Target, a sulfotransferase family protein from Gammaproteobacteria: MGDTERLICILGMHRSGTSCVTGSLQQAGLFLGNCHTWNPHNKKGNRENQDFVDLHDDVLAANDGAWDRPPRKAVWSSAQLERAAELLRDNRSESPLGFKDPRTLLVLEGWKRVFPEIQFVGVVRHPNAVAQSLQKRSDMPAEQALTLWYAYNRVLLKEYRKKSFPILCFDEDEALFHRKLDRVAGQLGLNNGRGEQRFYDGQLKTSNSNLQQMERALPWKVKRLYKQILKRCL

Starting nanobody, numbered sequentially along the chain: DVQLVESGGGLVQPGGSLRLSCAASESISGISSLAWYRQGPGEQRELVAVITSKGRAFYADSVKGRFTISRDNAKNMVYLLMSNLRPEDTAVYYCNRSVRGPWGQGTQVTVSS

None of these binders has been made or tested, so all structures and binding effects are predictions.

## Trial 1: R100S

Q: Is predicted binding enhanced by R100S in the binder's CDR3?

A: No, diminished. The arginine packs against target D57 and W67, despite the like charge of target R103 nearby. Serine yields no reliable pose, probably because it is too short to replace that packing. The starting design remains the current lead.

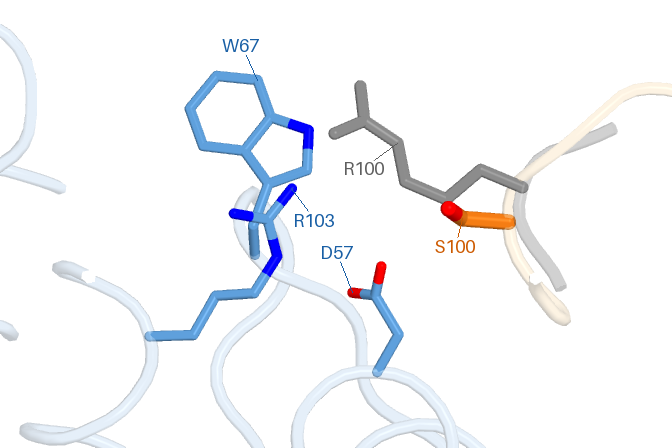
R100S near target D57, W67 and R103, with the old side chain gray, the new one orange and target residues blue. Throughout, dashed lines are the polar contacts of just the one model drawn; the description keeps to bonds found in a majority of the models.

## Trial 2: R56K

Q: Classify R56K, in CDR2, as affinity-enhancing, affinity-reducing or neutral in the predictions.

A: Affinity-enhancing. The arginine packs against target E86 and forms salt bridges with E86 and D90. Lysine retains the positive charge but only the E86 packing, so the contacts do not explain the gain. R56K joins the current lead.

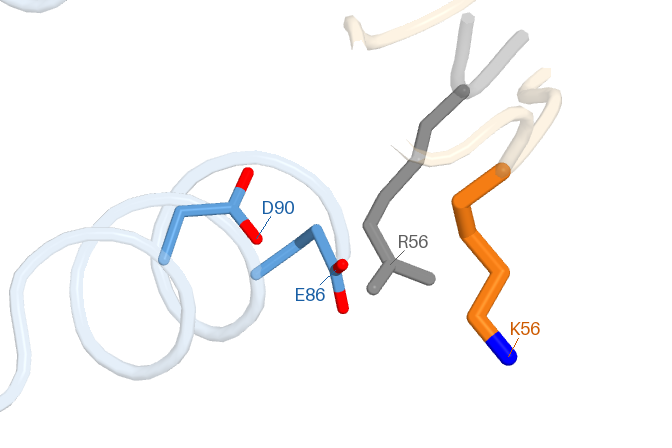
R56K beside target E86 and D90.

## Trial 3: F58W

Q: Can F58W, in CDR2, be regarded as beneficial for modelled engagement of the target?

A: No, it is highly detrimental. The phenylalanine lies against E82, R83 and E86 on a target helix. With tryptophan, no dependable pose emerges, suggesting that the larger ring fits poorly in this arrangement. The current lead keeps F58.

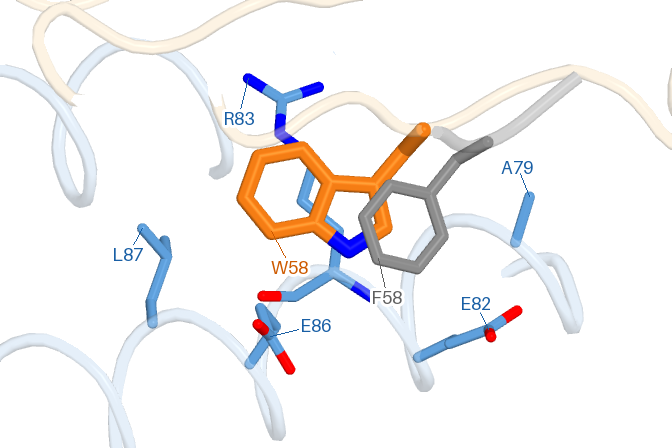
F58W with target A79, E82, R83, E86 and L87.

## Trial 4: T52Y and F58W

Q: Does pairing T52Y with F58W in CDR2 reduce the binder's predicted hold on the target?

A: No, the hold becomes firmer. Binder T52 only grazes target D90, whereas Y52 takes over the E82, R83 and E86 surface from binder F58. W58 settles against target A79 and E82.

The pose shifts. Binder S32 gains hydrogen bonds to target D90 and, through its backbone, D51, while binder S33 gains one to target R83. Binder Y37 loses its hydrogen bond to target D58, and binder V50 and K56 lose their packing on target R83 and E86, respectively.

Since F58W alone fares badly, tyrosine appears to enable an arrangement that accommodates tryptophan. Both mutations enter the current lead.

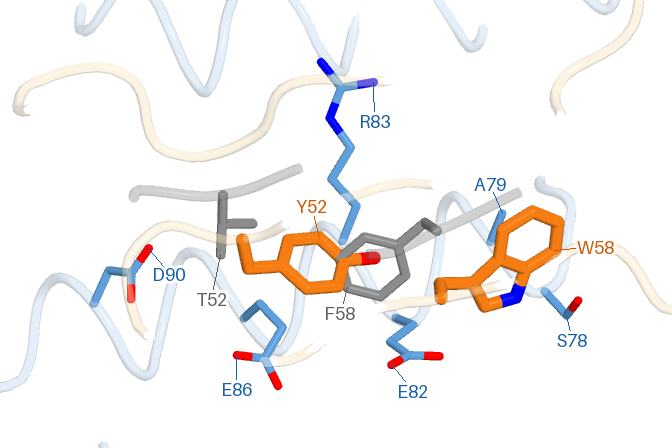
T52Y and F58W with target S78, A79, E82, R83, E86 and D90.

## Trial 5: S33T

Q: Is the modelled interaction likely to be reinforced by S33T in CDR1?

A: No, likely undermined. Serine hydrogen-bonds to target R83, while threonine only packs against it. Binder K56 regains packing on target E86, evidently without compensating. The added methyl group may keep the hydroxyl from lining up, and S33 stays.

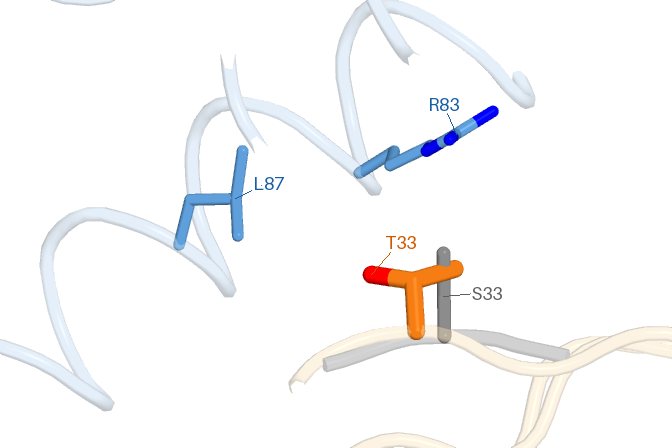
S33T near target R83 and L87.

## Trial 6: V50G

Q: Is predicted binding enhanced by V50G in CDR2?

A: No, greatly diminished. The valine has no persistent target contact in the current lead, yet glycine leaves the binder without a convincing pose. Valine may support the neighbouring binding residues, a role that flexible glycine would fill poorly. V50 stays.

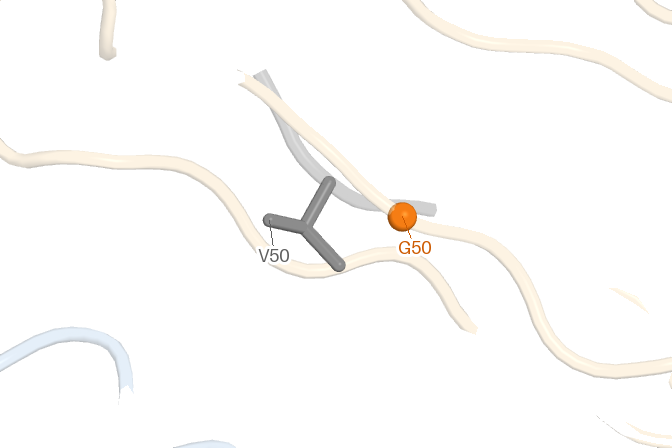
V50G, with no target residue close enough to draw.

## Trial 7: G101A

Q: Classify G101A, in CDR3, as affinity-enhancing, affinity-reducing or neutral in the predictions.

A: Affinity-enhancing. Neither residue makes lasting contact with the target, so any benefit is presumably indirect. Alanine restricts the backbone more than glycine and may steady the loop. G101A joins the current lead.

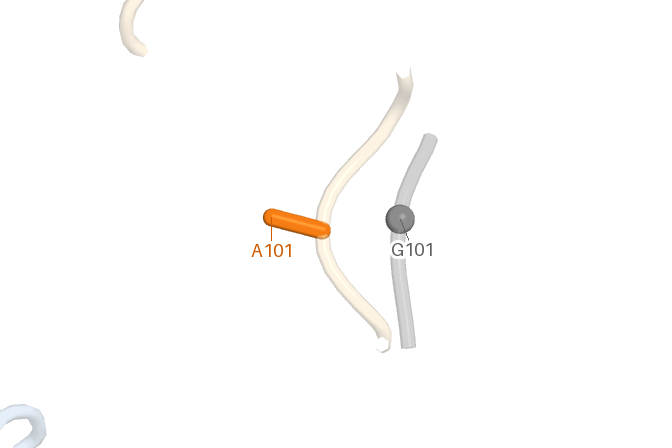
G101A, with no target residue within drawing range.

## Trial 8: Y59M

Q: Can Y59M, in CDR2, be regarded as beneficial for modelled engagement?

A: No, it is essentially inconsequential. Neither side chain engages the target consistently, which may be why a flexible chain can replace the ring. The current lead keeps Y59.

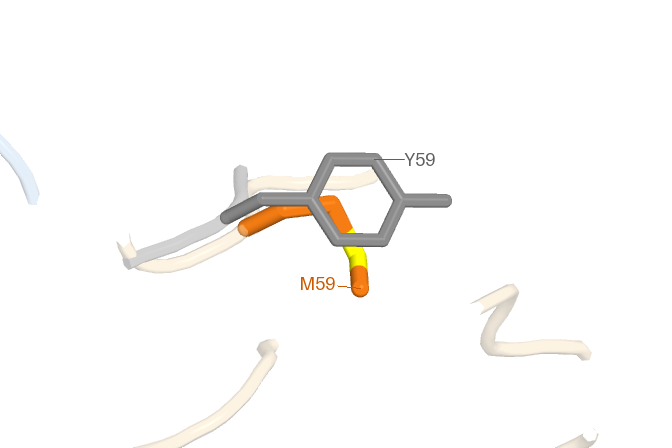
Y59M, with no target residue near enough to show.

## Trial 9: A57G

Q: Does A57G, in CDR2, reduce the predicted hold on the target?

A: No, the hold is about the same. Both residues merely brush target E82, so the methyl group seems to contribute little. A57 is retained.

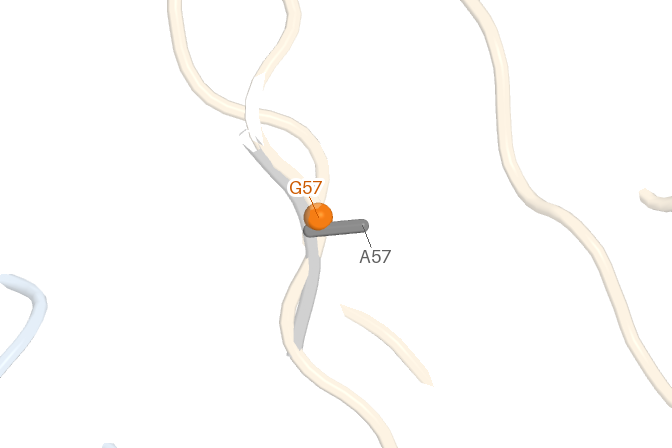
A57G, with no target residue close enough to draw.

## Trial 10: S98R

Q: Is the modelled interaction likely to be reinforced by S98R in CDR3?

A: No, likely severely undermined. Serine packs against target D54 and hydrogen-bonds to target D58, whereas arginine gives no credible pose. Its charge should suit these aspartates, so the likelier problem is bulk in a tight space. S98 stays.

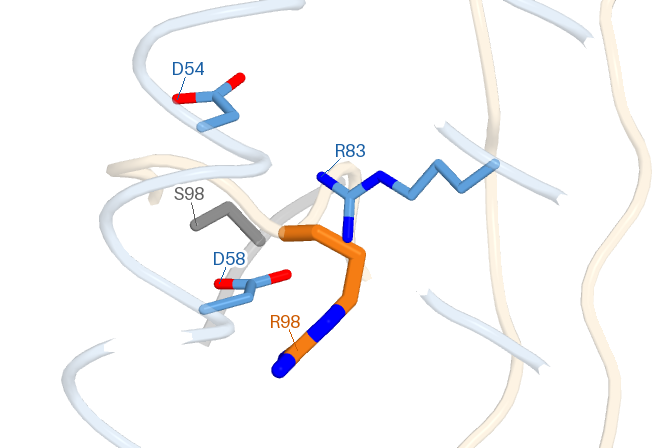
S98R, laid onto the earlier design's pose, with target D54, D58 and R83.

## Trial 11: S33T and Y59M

Q: Is predicted binding enhanced by combining S33T in CDR1 with Y59M in CDR2?

A: No, diminished. Threonine preserves serine's packing on target R83 but loses the hydrogen bond, and binder position 59 still has no stable target contact. The single mutations point to S33T as the likely cause. Neither is kept.

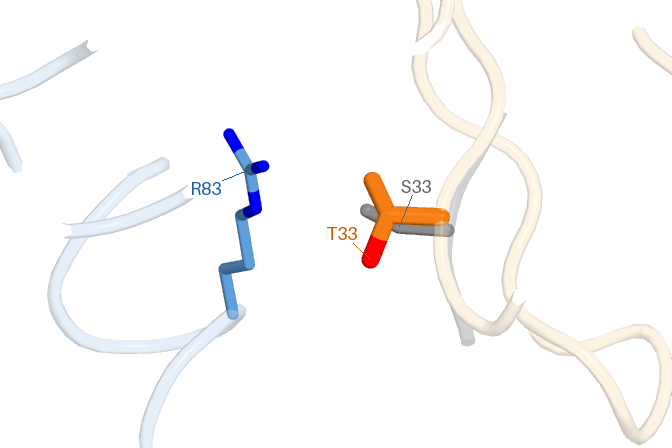
S33T beside target R83.

## Trial 12: Y52T

Q: Classify the CDR2 reversion Y52T as affinity-enhancing, affinity-reducing or neutral in the predictions.

A: Strongly affinity-reducing. Without the tyrosine ring against target E82, R83 and E86, no reliable pose is found. This echoes trial 3 and supports the inference that binder W58 depends on Y52, which stays.

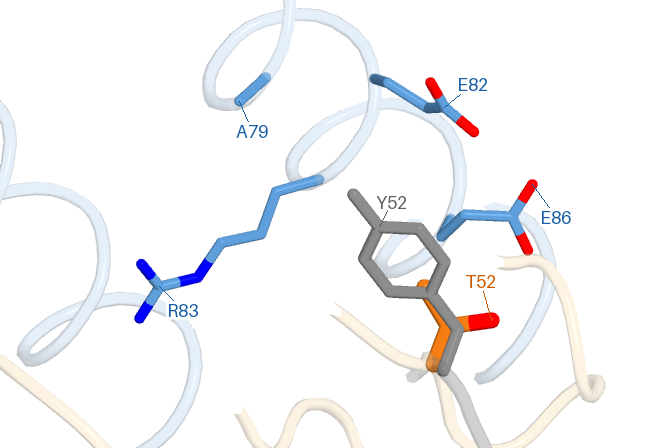
Y52T, laid onto the earlier design's pose, with target A79, E82, R83 and E86.

## Trial 13: S33T and S53K

Q: Can S33T in CDR1 with S53K in CDR2 be regarded as beneficial for modelled engagement?

A: No, the pair is detrimental. Threonine again packs against target R83 without hydrogen-bonding. Binder S53 hydrogen-bonds to target D90, but lysine hardly reaches that residue despite their opposite charges. Backbone hydrogen bonds from binder S32 to target D51 and from binder R97 to target R83 also disappear. Because S33T is unfavorable alone, the share due to S53K is unclear. Both serines stay.

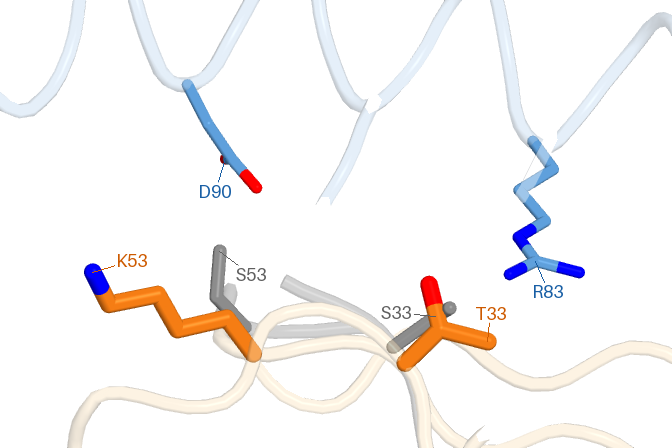
S33T and S53K with target R83 and D90.

## Trial 14: V50G

Q: Does V50G reduce the predicted hold now that the binder carries A101?

A: Yes, the hold is sharply reduced. Neither valine nor glycine contacts the target steadily, but the pose moves. Binder S32 loses its hydrogen bond to target D90 and its packing and backbone hydrogen bond with target D51, though it forms another hydrogen bond to D51. In the binder's framework, Y37 gains a hydrogen bond to target D58 and L47 packs against target A79. The rearrangement fits a supporting role for V50, which stays.

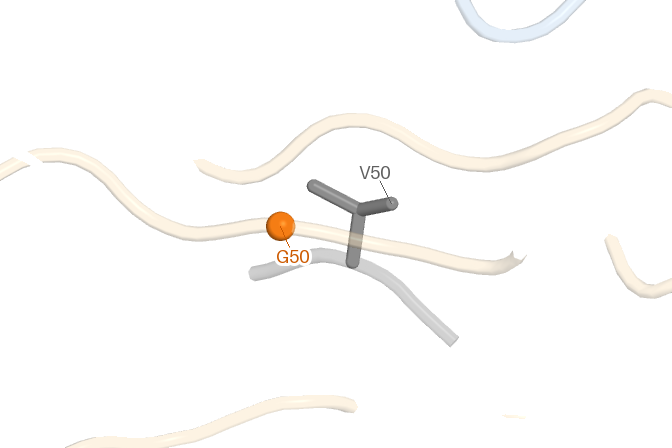
V50G, with no target residue near enough to show.

## Trial 15: K56A

Q: Is the modelled interaction likely to be reinforced by K56A in CDR2?

A: No, likely undermined. In the current lead, the lysine forms salt bridges with target E82 and E86. Alanine only skims E86, and the lost charge pairing plausibly explains the decline. K56 stays.

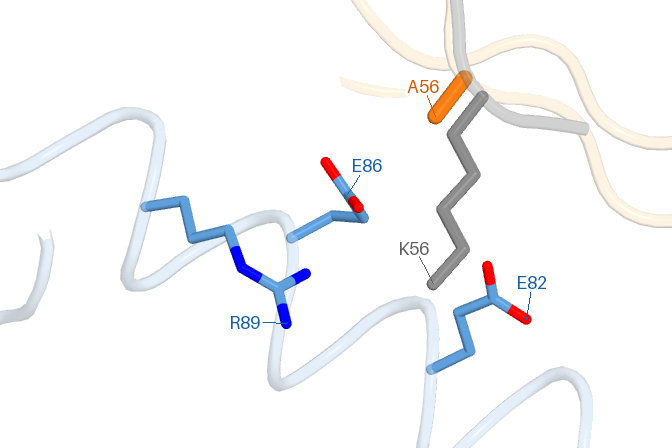
K56A with target E82, E86 and R89.

## The resulting design

The best design overall carries T52Y, R56K, F58W and G101A: DVQLVESGGGLVQPGGSLRLSCAASESISGISSLAWYRQGPGEQRELVAVIYSKGKAWYADSVKGRFTISRDNAKNMVYLLMSNLRPEDTAVYYCNRSVRAPWGQGTQVTVSS

It is predicted to bind far better than the starting nanobody, with moderate confidence in the modelled interface.

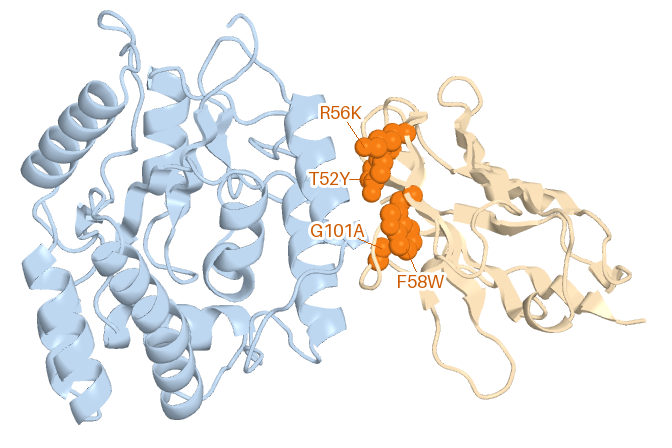
The final complex, with the target pale blue, the binder pale orange and side chains that differ from the start as orange spheres.

## What this target wants

The predictions favor a binder that meets two largely acidic helical stretches. Along target A79 to D90, they favor aromatic rings at binder positions 52 and 58, with Y52 covering target E82, R83 and E86 and W58 resting on target A79. Lysine at binder position 56 pairs with the two glutamates. Small serines at binder positions 32, 33 and 53 supply hydrogen bonds to target D51, R83 and D90.

Along target D51 to D58, the predictions favor long, positive side chains flanking a close-fitting CDR3 segment. Binder R97 forms salt bridges with target D51 and D54, and binder R100 with target D57. Between them, binder S98 and the V99 backbone hydrogen-bond to target D58.

Away from direct contact, binder V50 and A101 are preferred to glycine, while positions 57 and 59 tolerate the changes tried. The binder choices to avoid are W58 without Y52, threonine at 33, short replacements at 56 or 100, and arginine at 98, where fit appears to matter more than charge.